The binder covers a surface of the Frankia EthD family reductase made up of a helical stretch, the loop that follows it, a second loop near the amino terminus, and parts of neighboring strands. This surface offers nonpolar side chains, some charged ones, and backbone groups available for hydrogen bonding.

Target sequence: MIRWTVFYPKTEGATFDHDYYRDKHIPVFAAALGRSDVEVTRGIDGPHEASATVTFDSLDELKAALAKLDFKFLADDLPNYSTVPGQVQVSETAG

Starting nanobody (VHH) sequence: EVQLLESGGGEVQPGGSLRLSCAASGFTSPIRFMSWYRQAPGKQREWVSTIYSSGIKKYAESVKGRFTISRDNAKNTLYLQMSSLRAEDTAVYYCAAASYDKAIGRLTQYWGQGTLVTVKP

Folding the sequences together gives this model.
Amino acid sequence: MIRWTVFYPKTEGATFDHDYYRDKHIPVFAAALGRSDVEVTRGIDGPHEASATVTFDSLDELKAALAKLDFKFLADDLPNYSTVPGQVQVSETAG
Amino acid sequence: EVQLLESGGGEVQPGGSLRLSCAASGFTSPIRFMSWYRQAPGKQREWVSTIYSSGIKKYAESVKGRFTISRDNAKNTLYLQMSSLRAEDTAVYYCAAASYDKAIGRLTQYWGQGTLVTVKP
Repeated sequence: MIRWTVFYPKTEGATFDHDYYRDKHIPVFAAALGRSDVEVTRGIDGPHEASATVTFDSLDELKAALAKLDFKFLADDLPNYSTVPGQVQVSETAG
Repeated sequence: EVQLLESGGGEVQPGGSLRLSCAASGFTSPIRFMSWYRQAPGKQREWVSTIYSSGIKKYAESVKGRFTISRDNAKNTLYLQMSSLRAEDTAVYYCAAASYDKAIGRLTQYWGQGTLVTVKP
């Protein structure tokens, strides 16, 4: 199982609009993937404000899904919810 | 190779002004936005300001009204005009630039080496 997660770091002076992210950004991202199972989190403690996770059966499935996205549109939405970019981690199940 | 080179740092009296520059080179994908961050000794890095390719500008509350971000797209150079400087503005200032990597579905942020700004007490 492959996990694609974007983490948004806590950064002094920066802001994150959780309501916009959950209610506006994520639905567009999920629709572009043809998915309804994007997991969105709000940070309580630790180095991140928020995250979003999608899982795939394989790297090939992940790559095919990413190829469907309009990344210009999604990247241009960033100013509406975050002053800093997220950081992507791609991981596989290790046990 | 992506490079970001900051310049313009130095010592200044309280109330003074400085202009920082950051020259960007080596990008193979369009830069989506450029930012200034700063880090004072013993403190966490702080976001200062971002300019987006659309021309939208955003500022941290601590610098609003005193700092102006701008970009010369022809020269691929980022600027930070700082005025009404205070002791708490003393920090190493870092340039950052983000470009999109479609293959992994992420923006990658690249960092400069930093330029020191010292506002005398």

Residues are numbered sequentially along each chain, without an antibody scheme. At the start, the nanobody's framework residues Tyr37, Glu46 and Trp47 lie against the target loops around Glu12 and Val84, while its three variable loops, CDR1 to CDR3, cover the rest of the site.

Each round makes one substitution in the binder and compares the variant with the running best, initially the starting design. All structures and binding effects described here are computed, and only experiments could confirm them.

## Round 1: Gly105

Phenylalanine goes in place of Gly105, a CDR3 residue that only grazes target Trp4, Leu66, Phe71 and Val88. The substitution is computed to be favorable and enters the running best. The new ring rests against target Leu66, Ala67 and Phe71, probably burying nonpolar surface that glycine leaves uncovered.

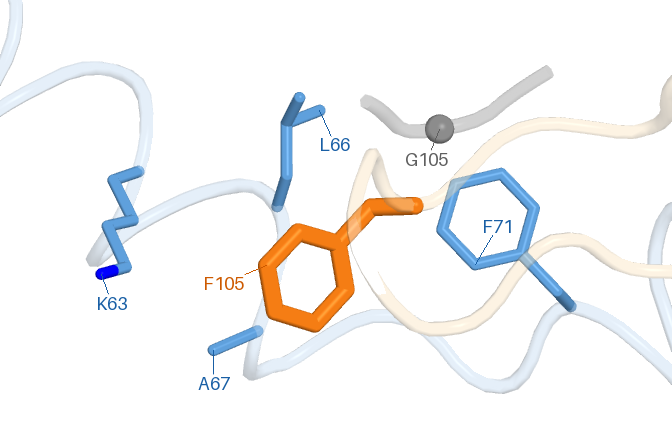
Phenylalanine (orange) in place of Gly105 (gray), with target Lys63, Leu66, Ala67 and Phe71 (blue). Here and below, any dashes link polar atoms that lie close in one sampled model; the discussion ignores those that don't recur across predictions.

## Round 2: Arg32

In CDR1, tyrosine is tried in place of Arg32, which lies against the similarly charged target Lys72. Computed to be favorable, this change is carried forward. Tyrosine contacts target Phe71, Lys72 and Ala75, and CDR2 gains contacts too, including a hydrogen bond from Thr50 to the backbone of target Thr83. Relief of charge repulsion and broader packing may both contribute.

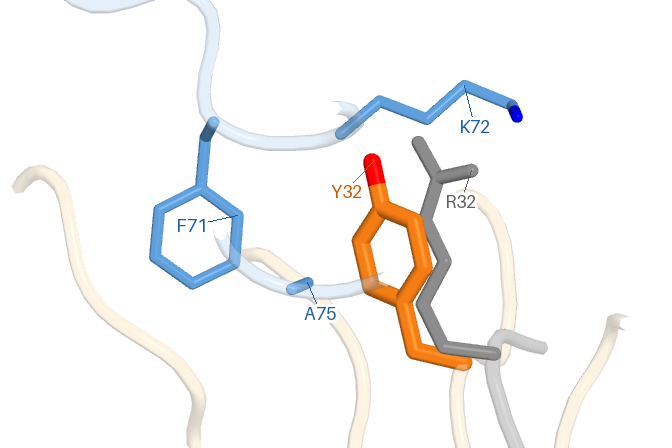
Tyrosine in place of Arg32, with target Phe71, Lys72 and Ala75.

## Round 3: Tyr100

This variant has proline in place of Tyr100, a CDR3 residue resting on target Phe71. The effect is computed to be neutral, so tyrosine stays. Proline still meets Phe71, suggesting that this contact needs no aromatic ring. Nearby, binder Ile104 gains a backbone hydrogen bond to target Trp4, while binder Arg106 loses its bond to target Val88.

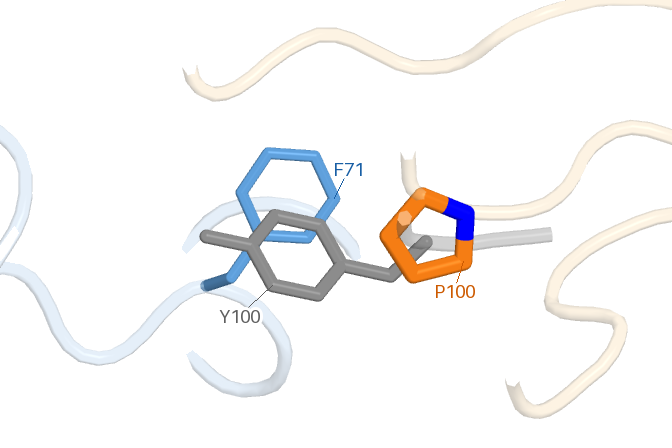
Proline in place of Tyr100, beside target Phe71.

## Round 4: Tyr52

Arginine is put in place of Tyr52, which in CDR2 lies against target Leu78 and Pro79 and hydrogen-bonds to the backbone of target Ser82. The result is computed to be strongly unfavorable, and the running best stands. Arginine keeps the Pro79 contact and forms a salt bridge with target Asp76, but binder Thr50, Ile56 and Lys58 each lose a contact. The charge pair apparently cannot compensate for disturbing its neighbors.

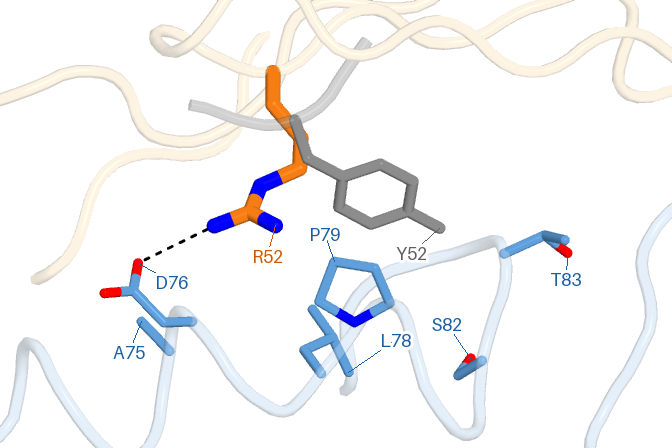
Arginine in place of Tyr52, with target Asp76, Leu78, Pro79 and Ser82.

## Round 5: Thr50

The binder receives arginine in place of Thr50, a CDR2 residue hydrogen-bonded to the backbone of target Thr83. This is computed to be highly unfavorable and is set aside. The variant cannot be placed reliably on the target, so its contacts are unknown. A long, charged side chain may simply not fit here.

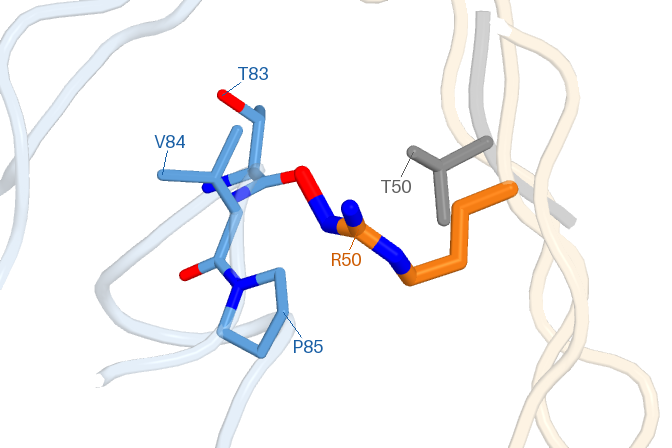
Arginine in place of Thr50, with target Thr83, Val84 and Pro85.

## Round 6: Tyr52

Valine stands in place of Tyr52, the CDR2 partner of target Leu78, Pro79 and Ser82. The substitution is computed to be very unfavorable, and tyrosine is retained. Valine reaches only Pro79, and binder Lys58 comes away from target Thr83. Either the lost contacts or an awkward fit of the branched side chain could be responsible.

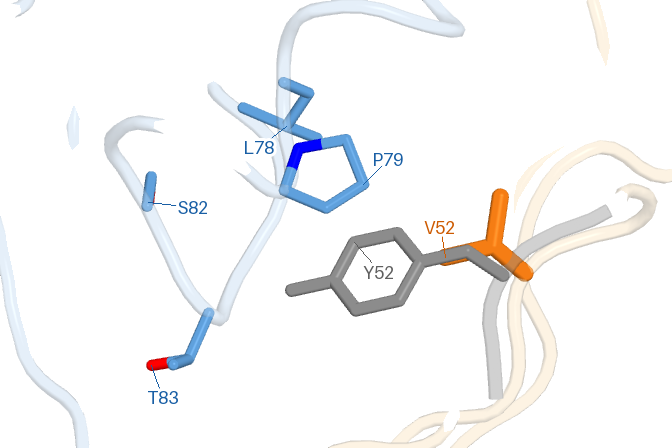
Valine in place of Tyr52, with target Leu78, Pro79, Ser82 and Thr83.

## Round 7: Thr50

Glutamine is tested in place of Thr50, which bonds to the target backbone at Thr83. Computed to be strongly unfavorable, it is dropped. Glutamine preserves the hydrogen bond, yet binder Tyr32, Trp47 and Tyr52 lose contact with target Phe71, Val84 and Leu78, respectively. As with arginine, the extra length may keep the binder from seating closely.

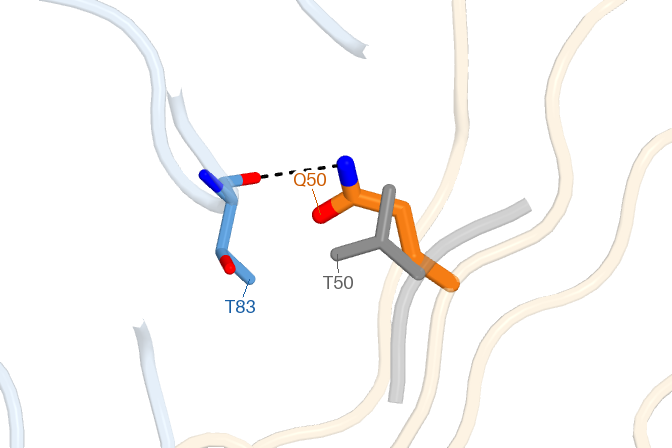
Glutamine in place of Thr50, beside target Thr83.

## Round 8: Gln109

In CDR3, serine goes in place of Gln109, which leans on target Pro85. The change is computed to make little difference and is not adopted. Serine scarcely reaches the proline, while binder Phe33 picks up target Val84. The glutamine contact therefore seems dispensable.

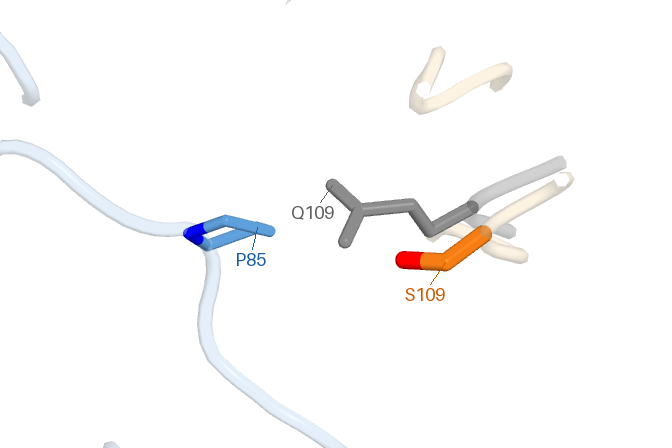
Serine in place of Gln109, beside target Pro85.

## Round 9: Tyr52

This round puts alanine in place of Tyr52, whose contacts are target Leu78, Pro79 and the Ser82 backbone. The outcome is computed to be roughly neutral, leaving the running best unchanged. Alanine only brushes Pro79, which binder Phe33 now contacts, and binder Lys58 and Arg106 lose their hydrogen bonds to the target backbone. Losing the tyrosine contacts thus cannot alone explain the arginine and valine results. Those side chains may fit poorly where alanine lets its neighbors adjust.

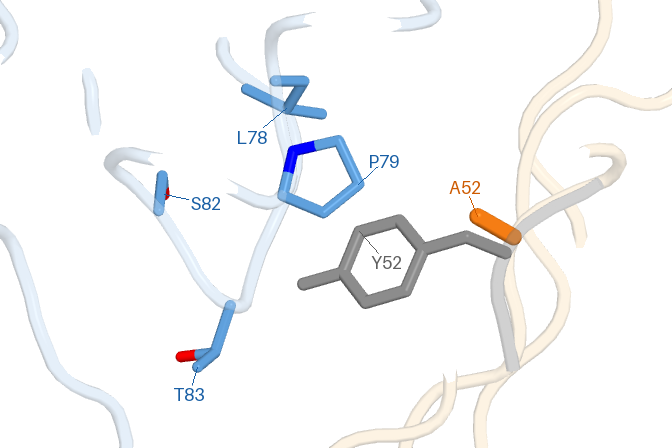
Alanine in place of Tyr52, with target Leu78, Pro79, Ser82 and Thr83.

## Round 10: Gln109

Tryptophan is tried in place of Gln109, the CDR3 neighbor of target Pro85. It is computed to be unfavorable, so glutamine remains. The indole touches target Pro85 and Gln87, and CDR2 gains hydrogen bonds, but binder Tyr37, Lys58 and Arg106 lose interactions with target Val84, Thr83 and Val88, respectively. Since small serine is tolerated, the likely cost is bulk that shifts the surrounding interface.

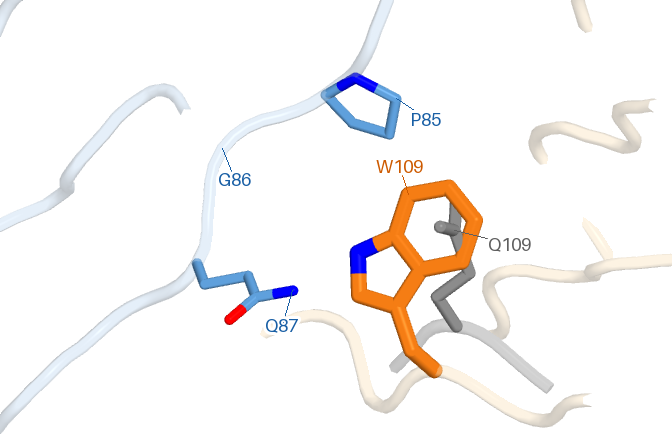
Tryptophan in place of Gln109, with target Pro85, Gly86 and Gln87.

## Round 11: Lys58

CDR2 takes leucine in place of Lys58, which touches target Pro79 and Thr83 and hydrogen-bonds to the Pro79 backbone. The exchange is computed to be highly unfavorable and is rejected. Leucine touches both residues but cannot make the bond, and binder Thr50 loses its own bond to Thr83. Lost polar contacts probably contribute, although the lysine bond also disappears in round 9 without an overall penalty.

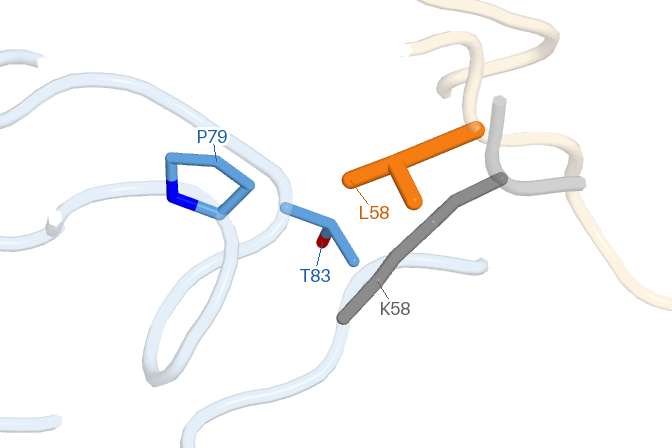
Leucine in place of Lys58, with target Pro79 and Thr83.

## Round 12: Ala98

Leucine is introduced in place of Ala98, a CDR3 residue in marginal contact with target Pro85. Because this is computed to be unfavorable, alanine is kept. Leucine meets Pro85 more fully and binder Leu107 gains target Ala75, but binder Tyr32, Thr50 and Tyr52 each give up a contact. The larger side chain may wedge the surfaces apart elsewhere.

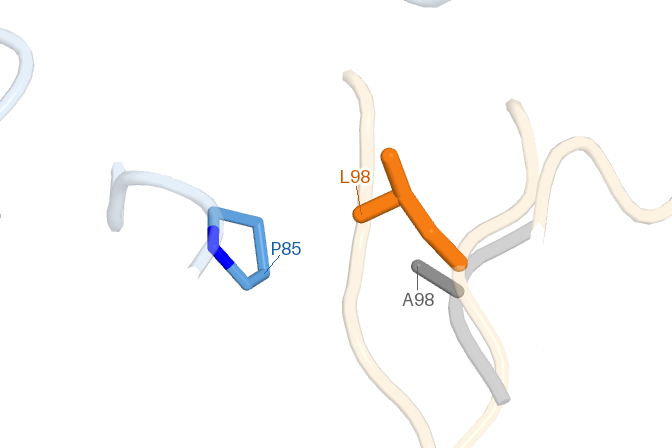
Leucine in place of Ala98, beside target Pro85.

## Round 13: Arg106

The variant carries glycine in place of Arg106, a CDR3 residue that rests on target Val88 and hydrogen-bonds to its backbone. The substitution is computed to be favorable and joins the running best. Glycine hardly touches target Phe71 and Val88. Elsewhere, binder Phe33 gains target Thr83 and Val84, and binder Trp47 bonds to the Thr83 backbone. A smaller, more flexible residue may let the nanobody settle closer to that loop.

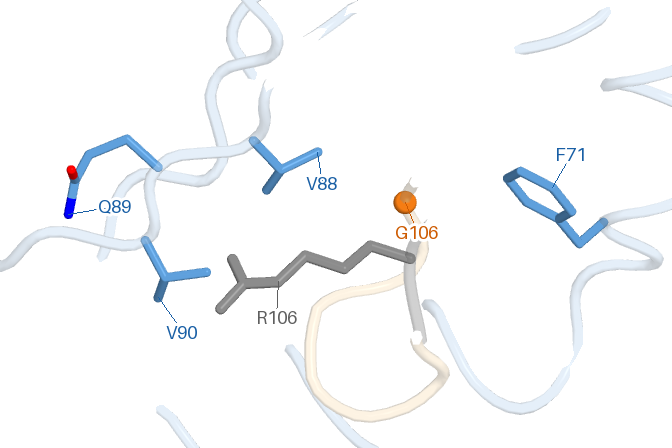
Glycine in place of Arg106, with target Phe71, Val88, Gln89 and Val90.

## Round 14: Tyr100

Aspartate goes in place of Tyr100, which lies against target Phe71. The effect is computed to be unfavorable, and the running best holds. Aspartate makes little contact with Phe71, and among other shifts binder Ile104 loses its backbone bond to target Trp4. Given that proline is tolerated, the position appears to prefer nonpolar surface to a short, charged side chain.

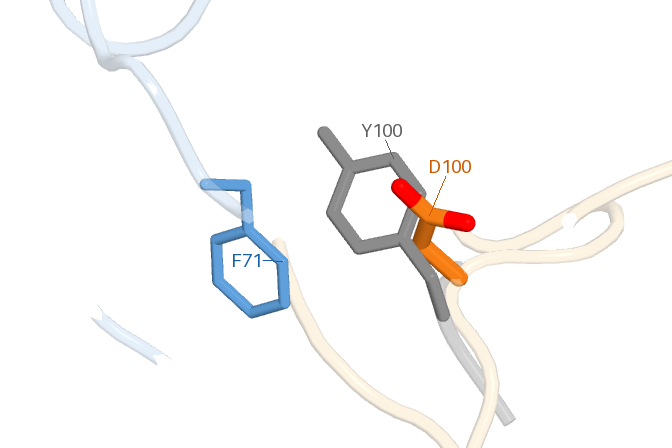
Aspartate in place of Tyr100, beside target Phe71.

## Round 15: Tyr52

Leucine is tested in place of Tyr52, which still engages target Leu78, Pro79 and Ser82. This variant is computed to be strongly unfavorable and is discarded. Leucine retains only Pro79, while binder Phe33 and Trp47 lose the contacts gained in round 13. Like valine, it suggests that a branched side chain suits this space less well than a flat ring or a methyl group.

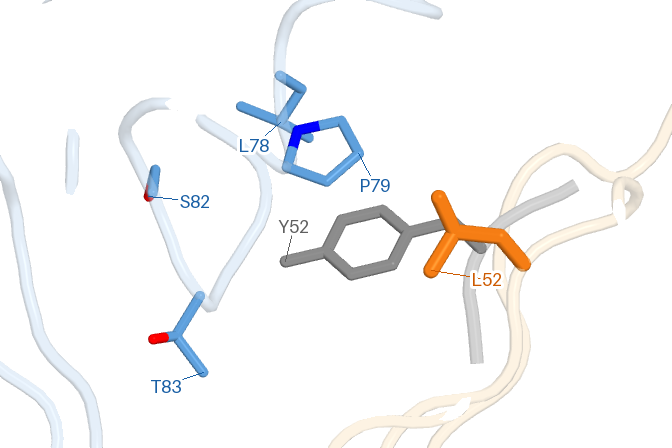
Leucine in place of Tyr52, with target Leu78, Pro79, Ser82 and Thr83.

## Round 16: Phe105

CDR3 receives tyrosine in place of Phe105, which now rests on target Leu66. The change is computed to be essentially neutral, so phenylalanine stays. Tyrosine spreads across target Leu62, Lys63, Leu66 and Ala67. The wider contact brings no predicted gain, suggesting that the ring common to both residues supplies the benefit.

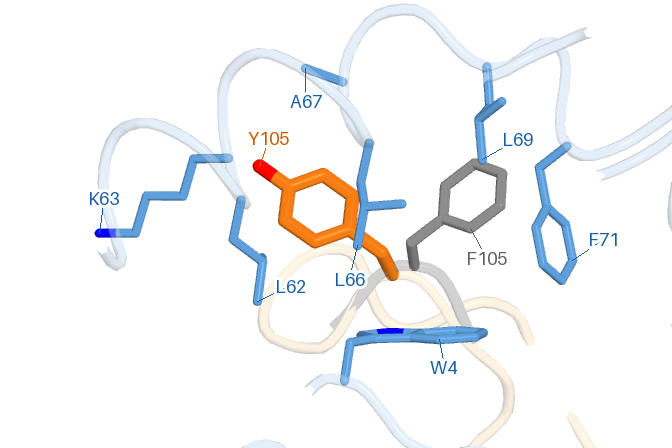
Tyrosine in place of Phe105, with target residues including Leu62, Lys63, Leu66 and Ala67.

## Round 17: Thr50

Isoleucine is put in place of Thr50, the hydrogen-bond partner of the target Thr83 backbone. The result is computed to be about even, and threonine is retained. Isoleucine lacks the bond and only skims Thr83, while binder Phe33 trades target Thr83 and Val84 for Ala75. Set beside arginine and glutamine, this suggests that a compact, threonine-like shape matters more than the bond.

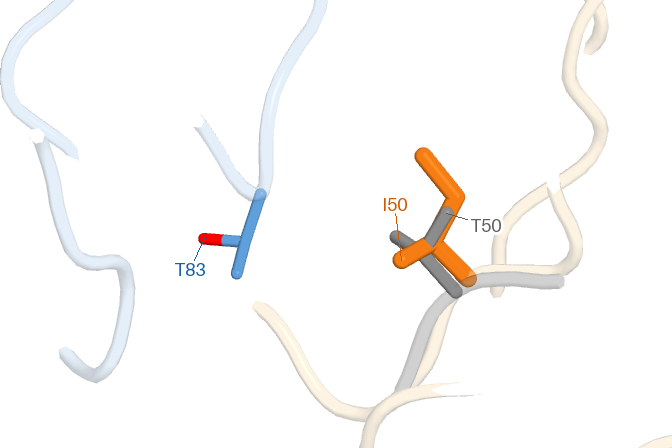
Isoleucine in place of Thr50, beside target Thr83.

## The resulting design

The best design overall has tyrosine in place of Arg32, phenylalanine in place of Gly105 and glycine in place of Arg106. It is computed to be far more favorable than the start, and its interface is predicted with confidence.

Final sequence: EVQLLESGGGEVQPGGSLRLSCAASGFTSPIYFMSWYRQAPGKQREWVSTIYSSGIKKYAESVKGRFTISRDNAKNTLYLQMSSLRAEDTAVYYCAAASYDKAIFGLTQYWGQGTLVTVKP

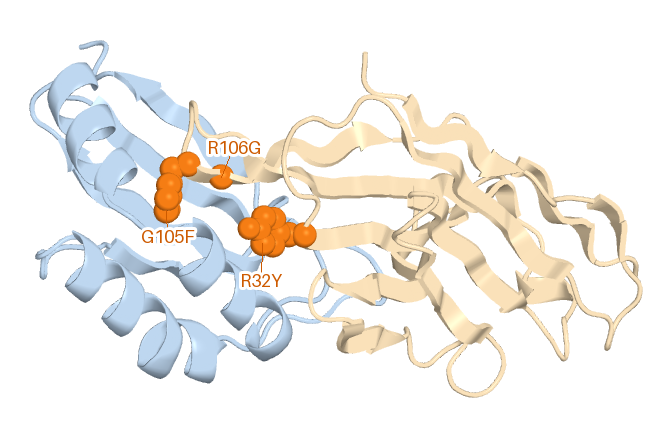
The final complex, with the target pale blue, the binder pale orange and the side chains that differ from the start as orange spheres.

Against the target's helical stretch, the predictions favor aromatic or nonpolar binder side chains: tyrosine over arginine at 32 beside target Lys72, a ring at 105 against target Leu66, and tyrosine or proline over aspartate at 100 against target Phe71. At binder position 106 they prefer glycine, even at the cost of a hydrogen bond.

Target residues Leu78 to Pro85, covered by binder Phe33, Tyr37, Trp47 and CDR2, appear to demand a close fit. Here the predictions favor a binder with compact threonine or isoleucine at 50, tyrosine or alanine at 52, lysine at 58, alanine at 98, and glutamine or serine at 109. They argue against long side chains at 50, arginine, valine or leucine at 52, leucine at 58, and added bulk at 98 or 109. On this surface, a new local contact is predicted to be worth little if it unsettles the interface around it.